The target is the protein component of ribonuclease P from a Parcubacteria group bacterium: MKVLPRFQRLHQEKDIRKVLRFGQKRRDENLQLIFSPNPKPNSRACVIISKKIAKKAHERNKIRRQIQALLPKYLKSQPRPLDIIIRVNSQAEFKQKNFDNSLNRLWLNYGNFRSTRRH

The starting design was a 73-residue minibinder: MEFLKQLLREMKMYAEQNDFIKFEGTLVWFRFYLEKYHKEGKITDEQYEEFKAEGMKYVRMAKERLAIVRANQ

Structure prediction before any mutation:
Amino acid sequence: MKVLPRFQRLHQEKDIRKVLRFGQKRRDENLQLIFSPNPKPNSRACVIISKKIAKKAHERNKIRRQIQALLPKYLKSQPRPLDIIIRVNSQAEFKQKNFDNSLNRLWLNYGNFRSTRRH
Amino acid sequence: MEFLKQLLREMKMYAEQNDFIKFEGTLVWFRFYLEKYHKEGKITDEQYEEFKAEGMKYVRMAKERLAIVRANQ
Repeated sequence: MKVLPRFQRLHQEKDIRKVLRFGQKRRDENLQLIFSPNPKPNSRACVIISKKIAKKAHERNKIRRQIQALLPKYLKSQPRPLDIIIRVNSQAEFKQKNFDNSLNRLWLNYGNFRSTRRH
Repeated sequence: MEFLKQLLREMKMYAEQNDFIKFEGTLVWFRFYLEKYHKEGKITDEQYEEFKAEGMKYVRMAKERLAIVRANQ
């Protein structure tokens, strides 16, 4: 079974803004991941790379393709649909191995519940 | 309320199966609706803390299991 990028792309600006604003966030030196429940039947993903990180579009597209190639095992395994934003950090090393390690670490980070003393 | 209980049952199941990707996806939904129902007054402060504590138990279980799996690789 294949992840089909066309209908699994998070691309509408309003949807992206909602995830950026209200999503559950985690980051490391290479990536920030932002997760939200998705009202649509299929999980969707978006990779965000600013021009400050890579000025040329072909550079951004190369980074985007490296990250997108790593997503299918995460997206197709979801029991309920998610919207996910993957943001490339300004200090990232642009190697697929580094992105692979970051995705694994951040996707399986389990979020943090605050302790009873957080008040 | 019944939905939060269902999500918790699924989190327990995925943790016991070492299905960490499904665990995490279910946890995202649980955290979202836990906070939403509390903000909307559909659960009391006491119910919120009870649901949260059970969720944290399964997070600790999943973290322990993941560490074991990674150590064996």

The site combines a strand surface on the target (Q24, R26, F35, S36, P37, L82), the loop around P79 and R80, and a helix that runs from W107 and L108 into a tail bearing Y110 and F113. The binder met it mainly through helix 2, with helices 1 and 3 on the flanks. All structures and binding effects described here are predictions, not measurements.

## Design 1: R31K + L66E

The binder's R31, in helix 2, lay against target Q24 and F113 and hydrogen-bonded to Q24 and the N112 backbone. Its L66, in helix 3, touched target L108 and Y110. With R31K + L66E adopted, the binder was predicted to bind more loosely. K31 lost the Q24 bond and switched its backbone partner to G111, while E66 hardly reached the target. A charge probably suits that greasy patch poorly, though either mutation could have contributed.

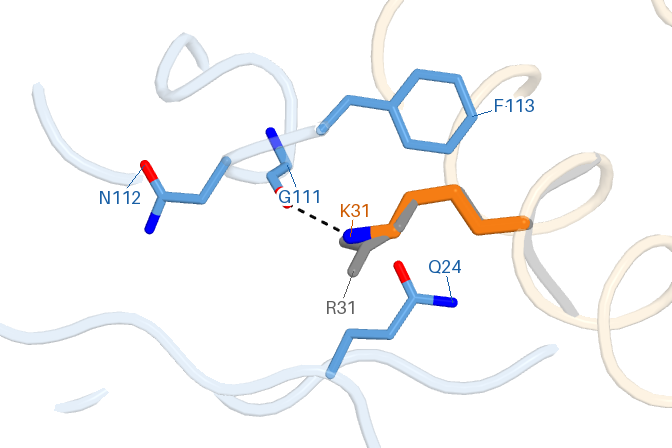
R31K beside target Q24, G111, N112 and F113, with the old side chain gray, the new one orange and target residues blue. In every panel, a dashed line is a polar contact in that particular model; the description keeps to bonds found in a majority of the models.

## Design 2: R31M

This time the binder's R31 alone was replaced, trading its hydrogen-bonding tip for methionine. The predicted outlook for binding was negative. M31 still rested on target Q24 and F113 but made no hydrogen bonds, suggesting that a polar tip is useful here.

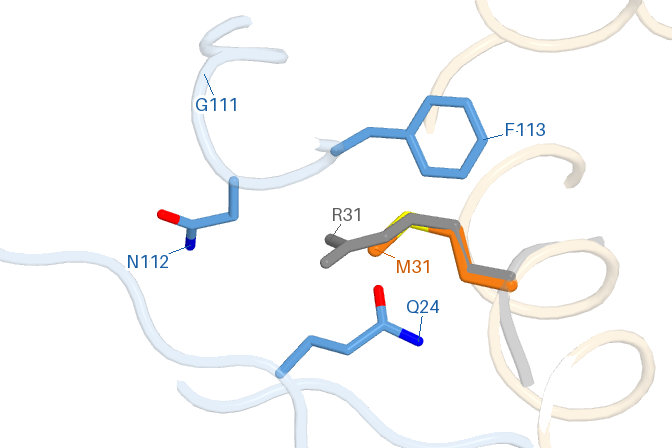
R31M with target Q24, G111, N112 and F113.

## Design 3: V59A + A62L

In the binder's helix 3, V59 grazed target Y110 and A62 sat against it. The sequence containing V59A + A62L bound more loosely in the model. A59 now touched Y110, L62 scarcely did, and binder R70 lost its hydrogen bond to target N104. The larger leucine may have shifted how the helix sat.

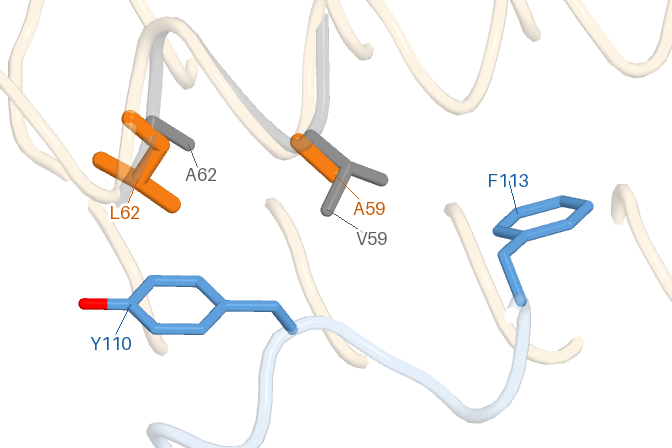
V59A + A62L with target Y110 and F113.

## Design 4: V28I + R31K

The binder's V28, in the middle of helix 2, nestled against target Q24, F35, S36 and L82, while R31 bridged Q24 and the tail. Relative to the start, V28I + R31K strengthened the predicted interaction, and this became the working design. I28 kept its backbone bond to target Q24 but lost S36. K31 kept the N112 backbone bond while giving up the one to Q24. Isoleucine may fill the hydrophobic space better, but the contacts show no obvious gain.

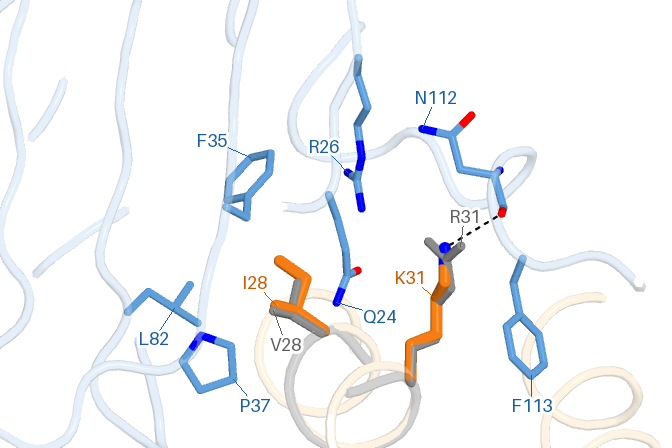
V28I + R31K with target Q24, F35, L82, N112 and F113.

## Design 5: A62G

The binder's A62 offered just a methyl group to target Y110. Once A62G removed it, the binder was expected to bind about as before. G62 was almost out of contact, so that methyl probably contributed little. The working design kept alanine.

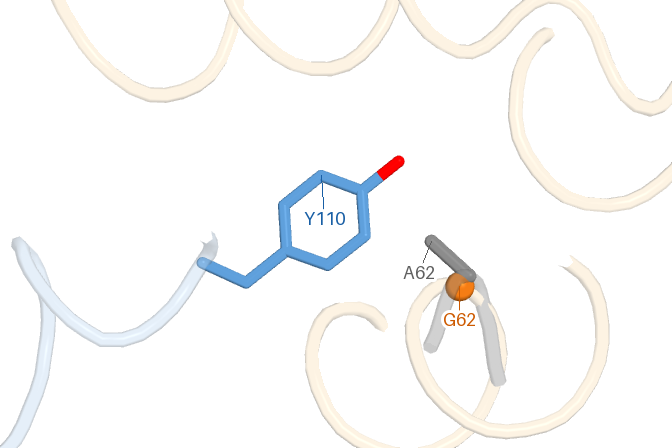
A62G beside target Y110.

## Design 6: F20A + L66V

In the working design, binder F20 (helix 2) and L66 both leaned on target L108, with L66 also reaching Y110. The computed outlook for F20A + L66V was unfavorable. A20 touched both target residues, but V66 lost L108, and binder E24 and R70 lost contacts with target W107 and N104, respectively. Shrinking both side chains probably left this patch poorly covered.

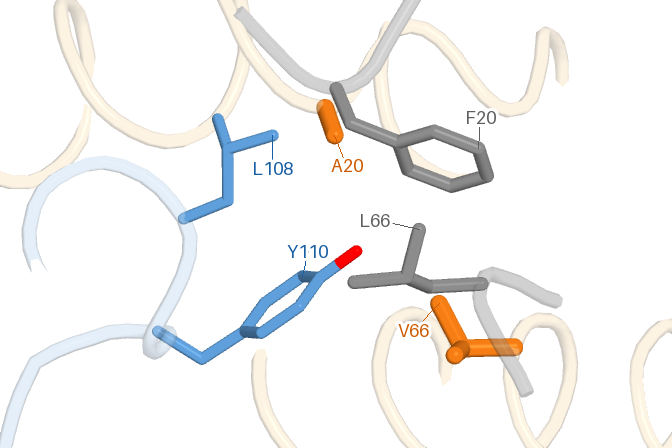
F20A + L66V with target L108 and Y110.

## Design 7: F20M + V59A

Binder F20 met target L108, and V59 now lay against both Y110 and F113. The sequence with F20M + V59A was predicted to bind less tightly. M20 held on to L108, but A59 lost Y110 and binder K52 slipped off F113. Thinner coverage of the tail's aromatic rings is a plausible cause.

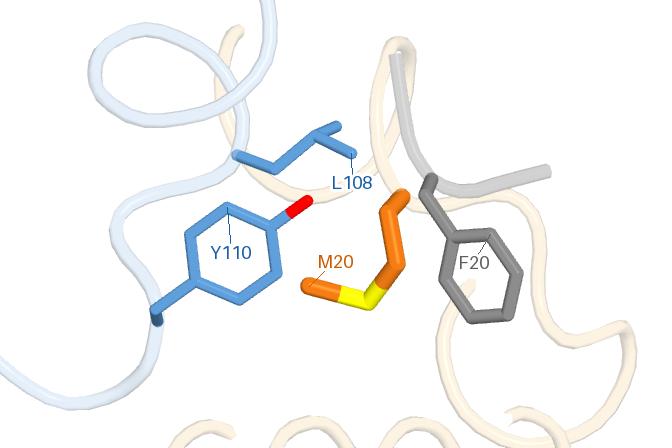
F20M with target L108 and Y110.

## Design 8: E24Q + K31L

The binder's E24, in helix 2, formed a salt bridge with target R26 and touched W107 and Y110, while K31 bonded to the N112 backbone. Compared with the working design, E24Q + K31L made the modelled interaction neither stronger nor weaker, and was not kept. Binder Q24 traded the salt bridge for contact with target F35 and a hydrogen bond to W107. L31, like methionine earlier, made no hydrogen bond. A gain and a loss may have cancelled.

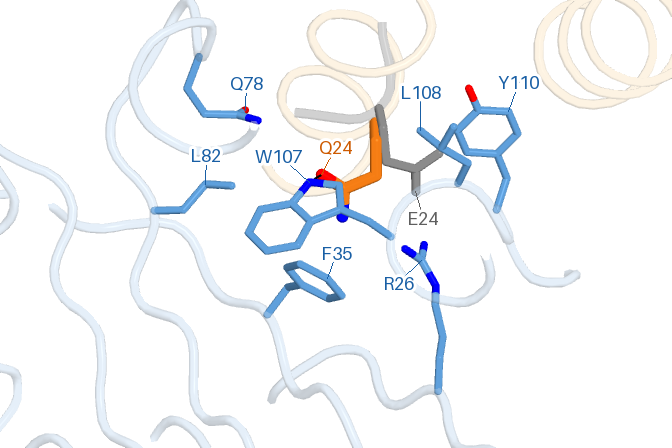
E24Q with target R26, F35, W107 and Y110.

## Design 9: I28V + M56I

Binder I28 touched target Q24, F35 and L82, and M56, in helix 3, touched F113. With I28V + M56I in place, predicted binding stayed about the same, and the working design stood. V28 added target S36 and P37, and I56 added R114 and S115. The extra contacts brought no clear benefit, and either valine or isoleucine seemed workable at 28.

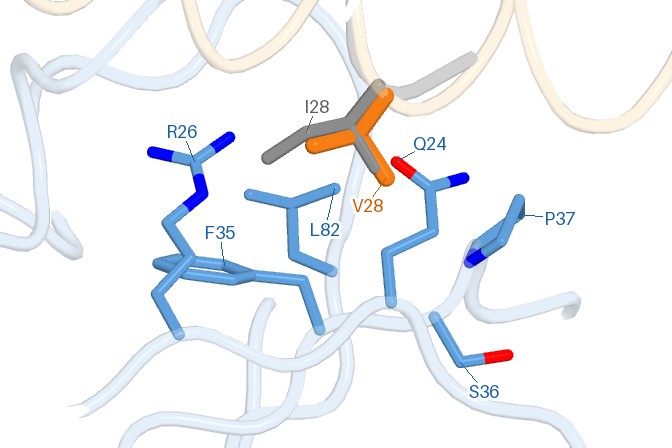
I28V with target Q24, F35, S36, P37 and L82.

## Design 10: I28W + F32Q

Binder I28 faced the target's strands, and F32, a helical turn along, rested on target P37. The predicted outlook for I28W + F32Q was strongly negative. The model could not place this binder reliably, so there were no new contacts to read. Tryptophan may be too bulky for a spot that accepts valine and isoleucine, and losing the F32 ring may have added to the damage.

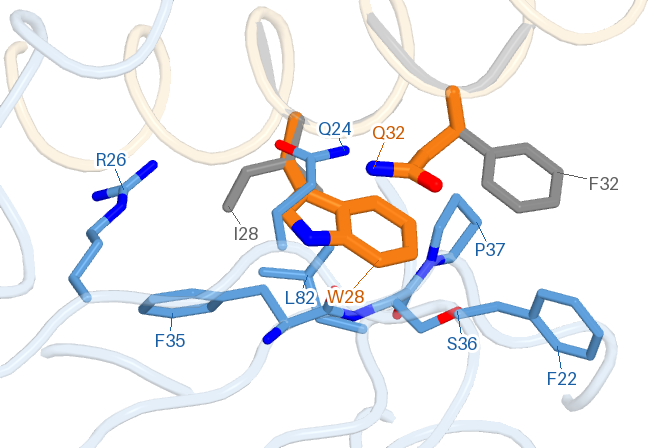
I28W + F32Q laid onto the earlier design's pose, with target Q24, F35, P37 and L82.

## Design 11: F23N + V59M

The binder's F23, in helix 2, and V59 both touched target Y110, with V59 also meeting F113. The sequence carrying F23N + V59M was computed to bind more weakly. N23 gained a hydrogen bond to Y110, but M59 lost F113, and binder F20 and L66 came away from target L108. The new bond apparently could not repay the lost hydrophobic contact.

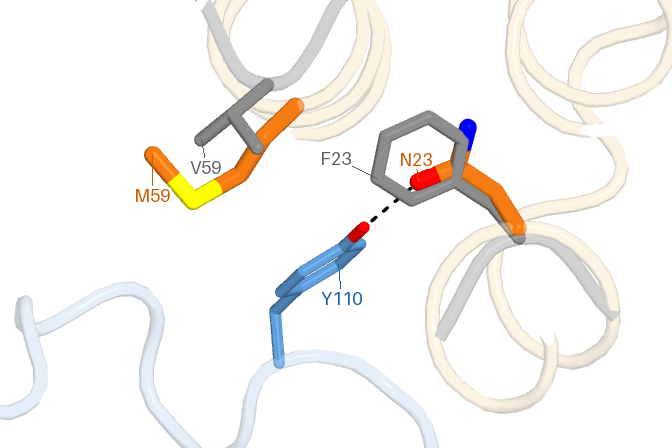
F23N + V59M near target Y110, with the old binder laid onto the new pose.

## Design 12: F3L + I21M

Binder F3, in helix 1, only brushed target R80, while I21, in helix 2, sat against Y74 and S77. Against the working design, F3L + I21M weakened the predicted interaction. L3 stayed peripheral. M21 stretched to target W107 and L108, but binder F20 and L66 lost L108 and R70 lost its N104 bond. The longer side chain may have displaced its neighbors.

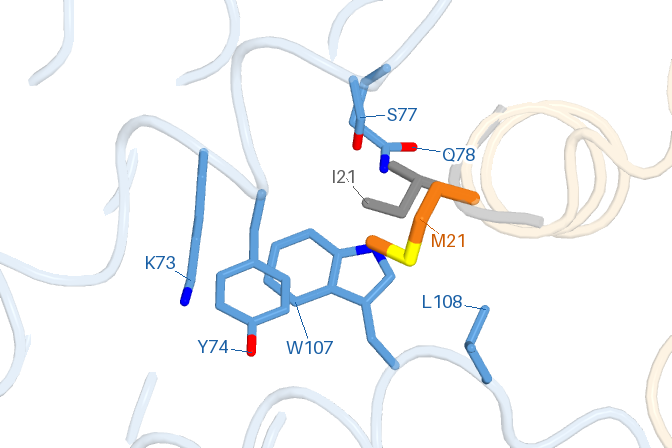
I21M with target Y74, S77, W107 and L108.

## Design 13: G25T + W29Y

In the binder's helix 2, G25 made little contact with nearby target Q78 and L82. W29 lay on P37, R80 and P81 and bonded to the P81 backbone. Once G25T + W29Y was adopted, the binder was predicted to bind more tightly, making this the working design. T25 hydrogen-bonded to Q78 and fitted against P79, R80 and L82. Y29 kept the old contacts and added L82 and a bond to the N38 backbone. Threonine probably filled a gap, and both new side chains offer hydroxyls to polar neighbors, though their shares of the gain are unknown.

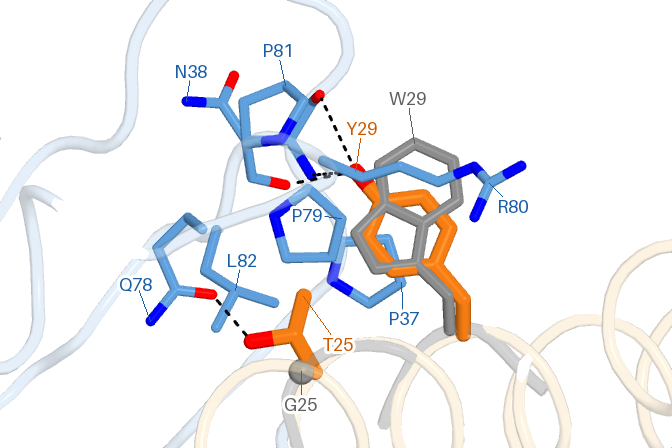
G25T + W29Y with target P37, N38, Q78, R80, P81 and L82.

## Design 14: Q6E

The binder's Q6, in helix 1, sat at the edge of target R80's reach. The modelled outlook for Q6E was neutral, and it was not carried forward. E6 formed a salt bridge with R80, but exposed charge pairs often add little, and binder E10 already partnered that arginine.

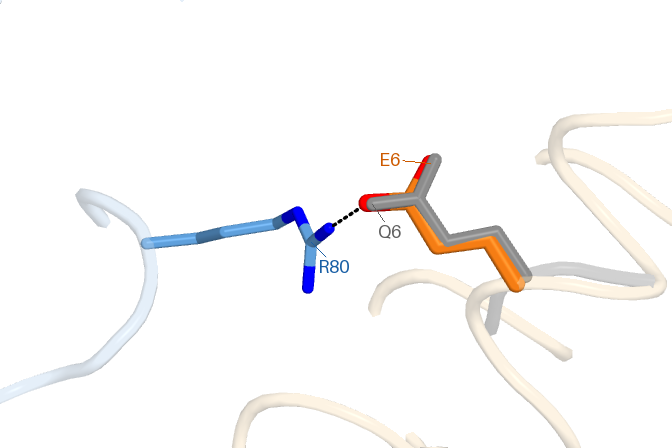
Q6E beside target R80.

## Design 15: F32G

Binder F32 covered target P37 with its ring. The sequence containing F32G was expected to bind more loosely. G32 lost P37 and merely skimmed target Q24, although binder I28 picked up the proline. Aromatic rings pair well with proline and glycine destabilizes helices, so both effects may have counted.

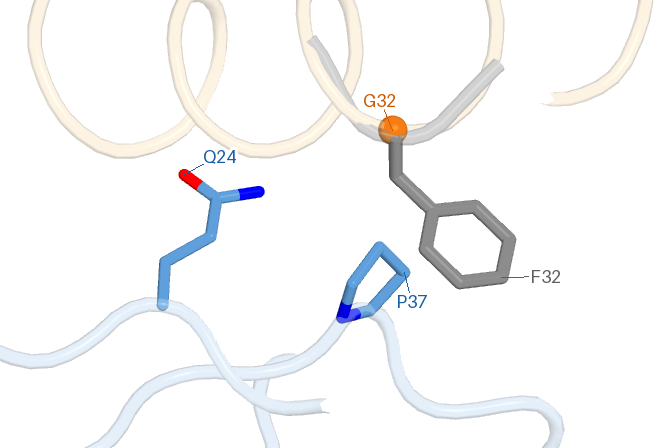
F32G with target Q24 and P37.

## Design 16: E24Q

Binder E24 still paired with target R26 and touched W107 and Y110, and this time it changed alone. Relative to the working design, E24Q made the predicted interaction stronger, and it was kept. Binder Q24 gave up the salt bridge, met target F35 and hydrogen-bonded to the W107 and N109 backbones. Binder K31 also gained a bond to the Y110 backbone. A neutral amide can donate hydrogen bonds and probably suits these aromatic surroundings better than a charge. That fits the idea that K31L masked a benefit in design 8, though the background differed.

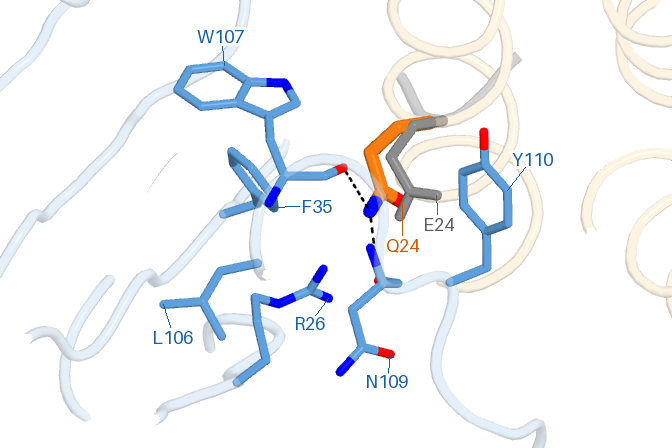
E24Q with target R26, F35, W107, N109 and Y110.

## What this target wants

Design 16 was the best overall, with a confidently modelled interface and far better predicted binding than the start. It carried E24Q + G25T + V28I + W29Y + R31K, all in helix 2: MEFLKQLLREMKMYAEQNDFIKFQTTLIYFKFYLEKYHKEGKITDEQYEEFKAEGMKYVRMAKERLAIVRANQ

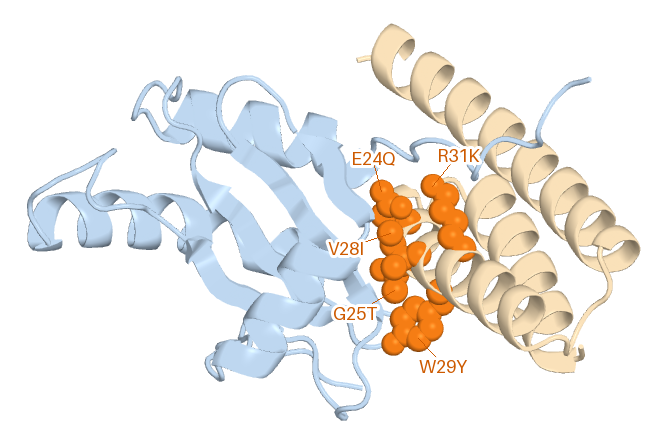
The final complex, with the target pale blue, the binder pale orange and side chains that differ from the start as orange spheres.

The predictions favor a binder whose helix 2 combines snug packing with hydrogen bonds to the target's backbone. At binder position 24, they prefer glutamine to glutamate beside target W107. They favor a modest branched hydrophobe at 28 against target F35 and L82, lysine or arginine at 31 to reach the tail's backbone, and a ring at 32 over target P37. Threonine at 25 and tyrosine at 29, tested only together, suit the target's Q78 to L82 stretch.

On the flank, the predictions favor keeping binder F20, I21, F23, V59 and L66 as hydrophobic cover for target Y74, L108, Y110 and F113. Each was changed only in paired mutations, all of which lowered predicted binding. They argue against glycine at 32 and a nonpolar tip at 31 and, less certainly, against great bulk at 28 or a charge at 66. An extra salt bridge at the rim offered no predicted gain.